Engineer: The target is an aminopeptidase, with this sequence: MRDRRIDRWADVLVNYALQAKSGQHAVIVGEYEALPLIEASYEKFIQKGVVVDVVMSPSAFKETLFAYASDELLSTPSPVTQYIADHCDLYLAIGAEGNSKLLSGVDPKRQAMASQARQPVLEAILNRAAAGKMRWSYTMFPTAAAAQDAEMGTKAYEEMIFNLGALNQEDPVAHWKKVEAEQQKIIDYLSDKHELRFRNPMGTDLRVNISGMKWVNCCGKINFPDGEVYTGPNLKASDGGVNGIARYSFPTLYRNTEVHEIELKFEKGAVVEANASKGQEFLREMIAQDAGAKFVGEIAIGTNYQMTTVTKNILFDEKFGGTFHLALGKGYPQTGNTNASALHWDMIFDLRNGGSITADEKEFYRDGQFLNL

The starting minibinder is: DDDDDREAAKKEFLSALAEFAAENPDSVDDSELKDFLAKHSDLFGDDITLEEFRSLFNILKLMI

Predicted complex (target, then binder):
Amino acid sequence: MRDRRIDRWADVLVNYALQAKSGQHAVIVGEYEALPLIEASYEKFIQKGVVVDVVMSPSAFKETLFAYASDELLSTPSPVTQYIADHCDLYLAIGAEGNSKLLSGVDPKRQAMASQARQPVLEAILNRAAAGKMRWSYTMFPTAAAAQDAEMGTKAYEEMIFNLGALNQEDPVAHWKKVEAEQQKIIDYLSDKHELRFRNPMGTDLRVNISGMKWVNCCGKINFPDGEVYTGPNLKASDGGVNGIARYSFPTLYRNTEVHEIELKFEKGAVVEANASKGQEFLREMIAQDAGAKFVGEIAIGTNYQMTTVTKNILFDEKFGGTFHLALGKGYPQTGNTNASALHWDMIFDLRNGGSITADEKEFYRDGQFLNL
Amino acid sequence: DDDDDREAAKKEFLSALAEFAAENPDSVDDSELKDFLAKHSDLFGDDITLEEFRSLFNILKLMI
């Protein structure tokens, strides 16, 4: 009998993320190792009156492909895969790592041939979604291999993933609809504000100009689970947009280098002092690599309160409820921040115990929690 | 012409993404994905978000 939390996961993907409607055509693309979630998602689509096709392969087929295929075959696109991307209404991708080293011995040139052959599929997905003709979502089903890579027991890893998705709750669809709506209220509240001020007991006192900047609501639609709202500082402000101190970051692993307890001092948008208890020289080298690396490209608030421990995986840790993060380097143009750099490095700072955020000198966040808006 | 230039840049970016995925057949840290995005941001402008980039990268890895 399938774990009820997998049925809840499928319910979130089908009804929240993809917003499936009767009469649509959906495709589930997945690895065999994710079969329980593939089956549950199929059931939810059928119950919704959706026509469903499933493209599912064992991970071992990739080894067979590279062992026996000619270069010409590797470069030949699949007409079925392309047809589905060109025509389906809903594209659900469910990953599951069966062996994280599966292709480590394969010639990179041959892997590039296979990847290039699939570029038109990605292009179709992106273009059709932008035109409003398709919705897609990606999720990763937990496996023993993924748990091993995270340095966790399999059950502990599974429980972490279920928690991050709010899948222990009876109605996680209602939960994620609430997350979306609450994060949108925060964004709407901040949309006409000019300055954020972050403070914590460790010595953070950071002022960030957000005048005219646009926020992004990361609420689990395209990637599930999720949980953050982000923008970029207005670096064109007369005061440079970022001033003060951010102190002390969570431990991080960046470009295979551990860096601990980052402290940054900003004057007129630029880092003027950078310290760390471990990895300080590396930190300073990264900031010096080009003209934009000393400026902030992103400012964000993590909103996933199901997360309870630092994992050192930035994908999970940046979503941690009760934190903010900033990224040195390249900004994301959709926010209005156009800082140019080869760097984009997120640094996460704790607001849980005694932390606060004000917007135009009015407190809206205290002790890791949003106040009533 | 501007629309044609943007479509060509998007295709070039997606092609570079495919090469990056092939050169990194194992798990990839989010920091490595963000570095790639930063290096190639001039190719895509406002056409693709970080969330779309992550999702498409993972879909590409899945399809192989």

Analyst: All structures and binding effects here come from computation, not measurement.

Engineer: The first variant is A38K/G45I. Binder A38 rests on target K330, and G45 grazes target P333. Is it predicted to bind less well than the starting design?

Analyst: Yes, less well. K38 still meets K330, while I45 finds no steady partner. Placing lysine beside lysine may cost something, as may losing a flexible loop glycine. The starting design remains the parent.

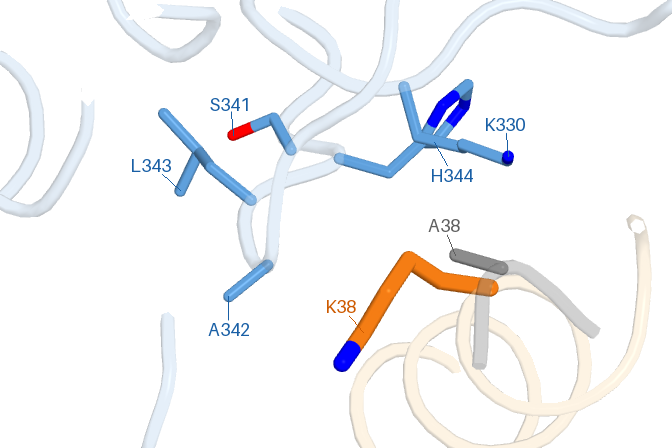
A38K beside target K330 and H344, with the old side chain gray, the new one orange and target residues blue. These views use one predicted model apiece and draw its polar contacts as dashes; the text goes by what most predictions agree on, which may be fewer bonds.

Engineer: In A22T/D46F, A22 lies against target Q111 and A112, and D46 against P333. Is predicted binding up, down or flat?

Analyst: Down. T22 keeps the same neighbors, F46 only brushes P333, and binder P25 leaves target L103. The extra bulk apparently finds nothing useful to fill, so neither edit stays.

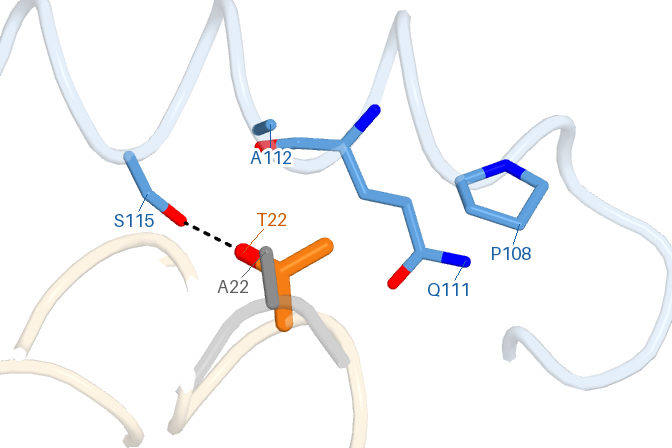
A22T with target P108, Q111, A112 and S115.

Engineer: K10 hydrogen-bonds to target N127, and L56 nestles against target I125, L126 and W136. True or false: K10A/L56W strengthens predicted binding.

Analyst: False; it gets much weaker. A10 loses the hydrogen bond, W56 loses I125, and binder S55 stops bonding to W136. Tryptophan may be too large for this hydrophobic patch, though the lost lysine could matter too.

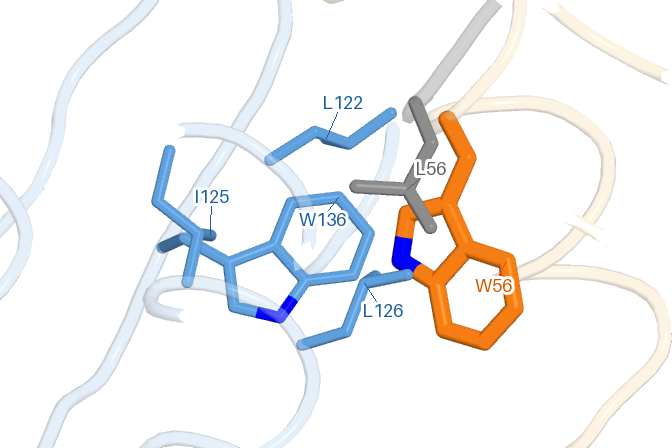
L56W with target L122, I125, L126 and W136.

Engineer: On helix 3, E52 touches target W136 and N58 touches target Y138. Tell me whether E52Q/N58F gains or loses affinity in the model.

Analyst: It gains predicted affinity and becomes the parent. Both positions keep their partners. Phenylalanine plausibly offers Y138 a better nonpolar surface, and glutamine removes a charge beside W136, but the credit can't be divided.

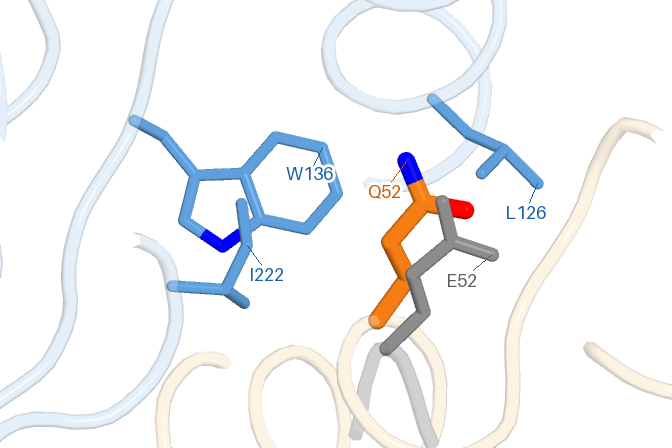
E52Q with target L126, W136 and I222.

Engineer: E7 sits near the like charge of target E123, and D29 skims target R255 and N256. After E7D/D29N, how well should the binder bind?

Analyst: Probably about as well as the parent, which stays. Neither new residue holds a steady contact, suggesting that the old ones matter little in this pose.

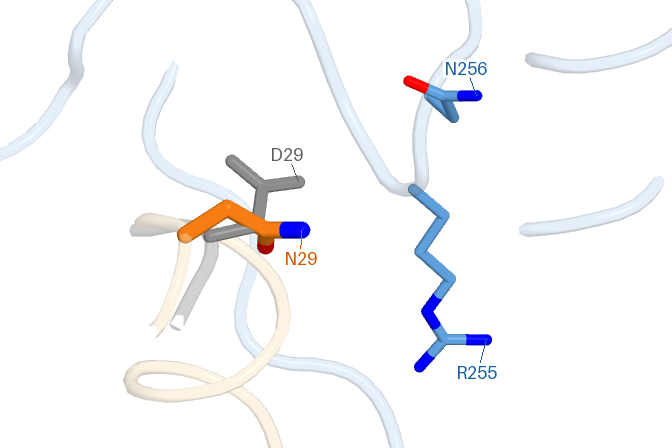
D29N with target R255 and N256.

Engineer: Loop residue D26 touches target S100, K101 and S104, hydrogen-bonding to the S104 backbone. D30 bonds to target N313 and rests on L315. Is D26S/D30Y expected to bind less well than the parent?

Analyst: No, better, so both edits carry forward. Y30 lies against N313 and L315, while S26 gives up the old contacts and just reaches N256. Binder V28 now meets target D149, and D29 bonds to the N256 backbone. A ring probably covers L315 better than a carboxylate does, though the loop's new contacts may also contribute.

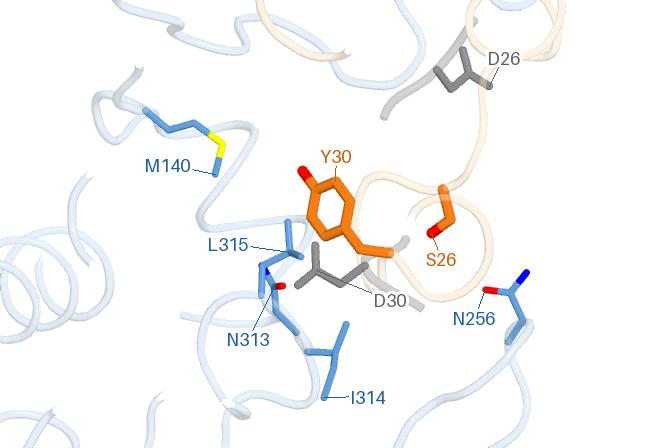
D26S/D30Y, with the old binder overlaid on the new pose, near target N256, N313 and L315.

Engineer: S55 hydrogen-bonds to target W136. M63 fits against target R118, V121 and L122, with a backbone bond to R118. Up, down or flat for predicted binding after S55V/M63L?

Analyst: Down, so the parent stands. V55 touches W136, Y138 and I222 but cannot make serine's hydrogen bond. L63 keeps R118 and V121 but loses L122, perhaps for lack of methionine's reach. Either loss could be responsible.

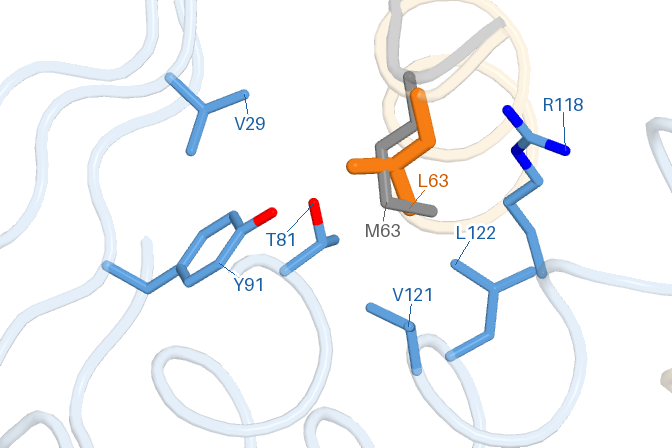
M63L with target R118, V121 and L122.

Engineer: A18 sits against target S115 and Q116. D29 now touches target L253 as well as bonding to the N256 backbone. True or false: A18E/D29K improves binding in the model.

Analyst: False; predicted binding falls sharply. E18 meets S115 and Q119, and binder S15 loses its backbone bond to Q116. K29 still bonds to N256 but leaves L253. Crowding a charge against the target helix may be costly, as may reversing the loop's charge.

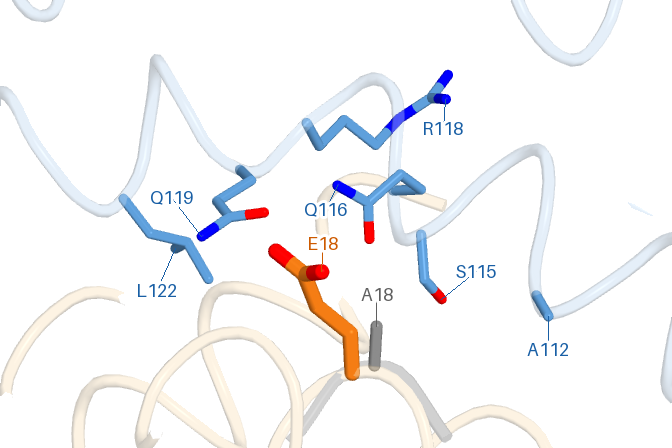
A18E with target S115, Q116 and Q119.

Engineer: D42 forms a salt bridge with target K330, and I59 rests on target Y91, A93 and W136. Does D42P/I59L gain or lose predicted affinity?

Analyst: It loses affinity in the prediction, although L59 adds I125 and Y138 to its neighbors. P42 touches K330 and P333, but the salt bridge is gone, as is binder S41's hydrogen bond to K330. Proline may also strain helix 2, making it the likelier culprit.

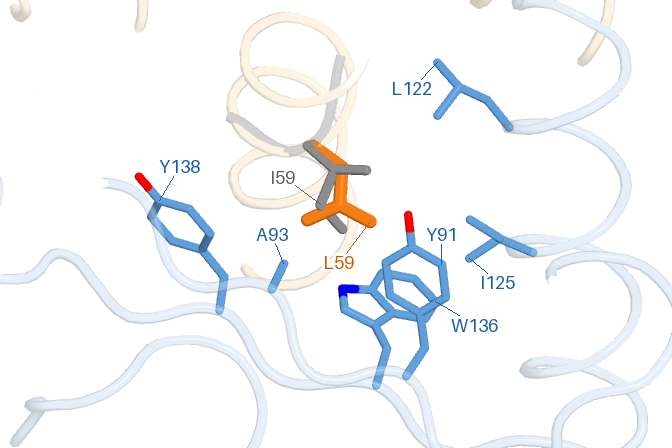
I59L with target Y91, A93, I125, W136 and Y138.

Engineer: K39 has no steady partner, and D42 has that bridge to target K330. What binding is expected after K39D/D42E?

Analyst: Probably much the same, and the parent is retained. D39 also has no steady partner, and E42 preserves the bridge. Either acid seems to serve at position 42.

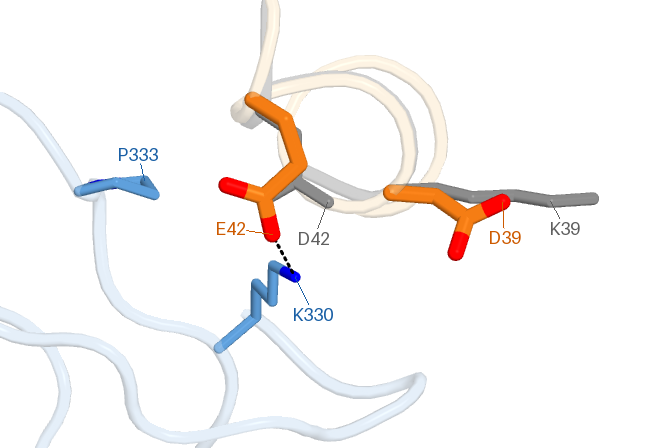
K39D/D42E with target K330 and P333.

Engineer: A18 touches target S115 and Q116, and I48 touches target L126 and A130. Would A18L/I48S bind less well in the model?

Analyst: No, about as well, so the parent stays. L18 keeps its neighbors and adds Q119, while S48 only grazes L126 and Q334. A gain might offset a loss, or both might be small. Size alone now looks like a poor explanation for the A18E/D29K result.

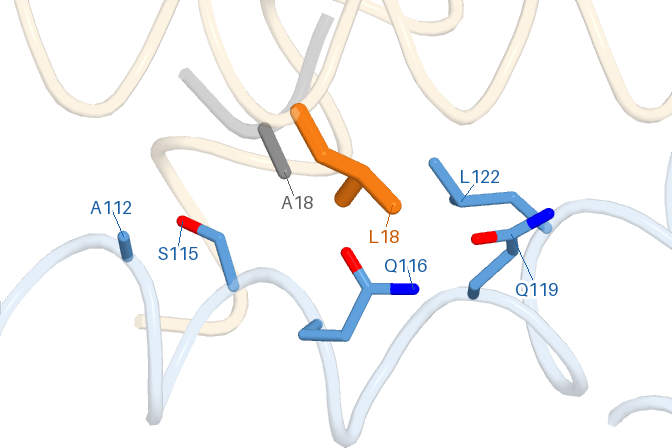
A18L with target S115, Q116 and Q119.

Engineer: F58 now lies against target Y138 and L315, and L60 against target S115 and L122. After F58M/L60A, is predicted binding up, down or flat?

Analyst: Far down. M58 keeps only Y138, A60 keeps only L122, and binder I59 loses W136. Removing a ring and shortening a leucine probably leaves helix 3 loosely seated, though the separate costs are unknown.

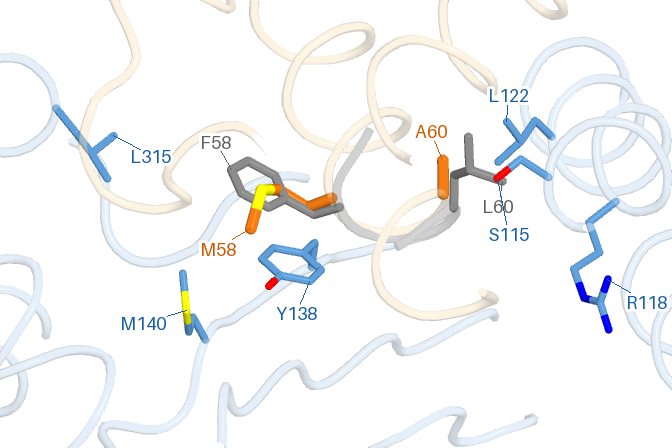
F58M/L60A with target S115, L122, Y138 and L315.

Engineer: E51 touches target C218 and I222, makes a backbone bond to N223, and sits near acidic E228. L56 rests on target L126 and W136. True or false: E51K/L56E strengthens predicted binding.

Analyst: False; it gets far weaker. The variant has no reliable pose, so its contacts can't be read. Putting a charge into the hydrophobic patch at position 56 is a plausible cause, and it could mask any effect of K51.

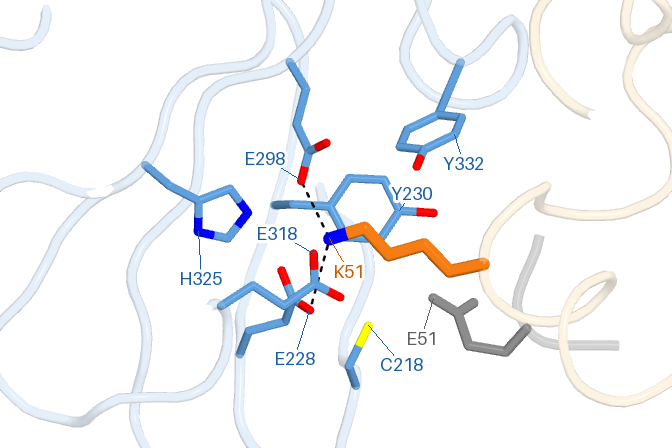
E51K with target C218, E228 and Y230.

Engineer: L50 lies against target Y230 and Y332, and F58 against target Y138 and L315. Tell me whether L50K/F58Y gains or loses predicted affinity.

Analyst: The model has it losing affinity. K50 keeps both tyrosines and forms salt bridges with E228, E298 and E318, but also approaches positive K319. Y58 keeps Y138 and swaps L315 for M140. The bridges may not repay the cost of taking lysine out of water, or the added hydroxyl may fit poorly.

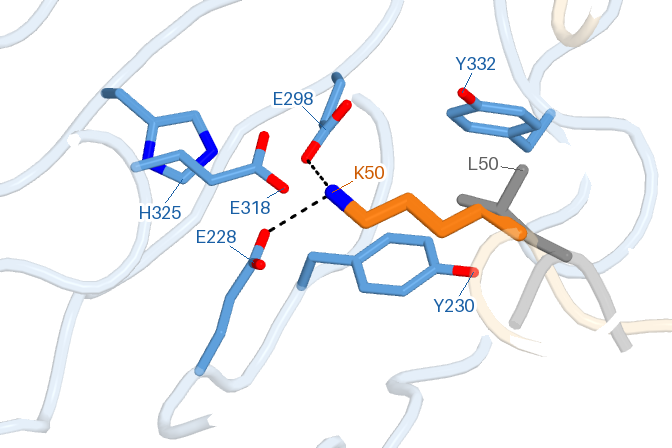
L50K with target E228, Y230, E298, E318 and Y332.

Engineer: Which design is best overall?

Analyst: The one carrying D26S/D30Y/E52Q/N58F. It is predicted to bind far better than the starting design, with a confidently modelled interface: DDDDDREAAKKEFLSALAEFAAENPSSVDYSELKDFLAKHSDLFGDDITLEQFRSLFFILKLMI

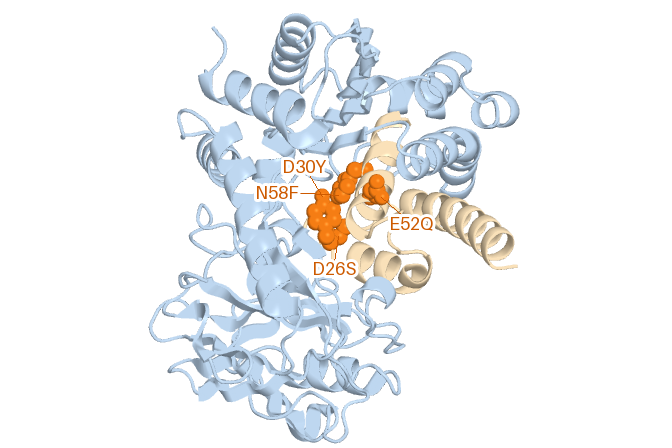
The final complex, with the target pale blue, the binder pale orange and side chains that differ from the start as orange spheres.

Engineer: What does this target want from a binder?

Analyst: The predictions favor a well-fitted, largely nonpolar helix 3. That means leucine at 50 against target Y230 and Y332, leucine at 56 against L126 and W136, and phenylalanine at 58 between Y138 and L315, followed by binder I59, L60 and M63. They also favor an aromatic at 30 over target L315, neutral glutamine at 52, serine at 26, serine at 55 bonding to target W136, and an acid at 42 facing target K330.

They disfavor a bulky ring or a charge at 56, a charge at 18 or 50, trimming 60, and proline at 42. Every variant pairs its edits, so each single-position preference is an inference, and extra contacts alone don't guarantee better predicted binding.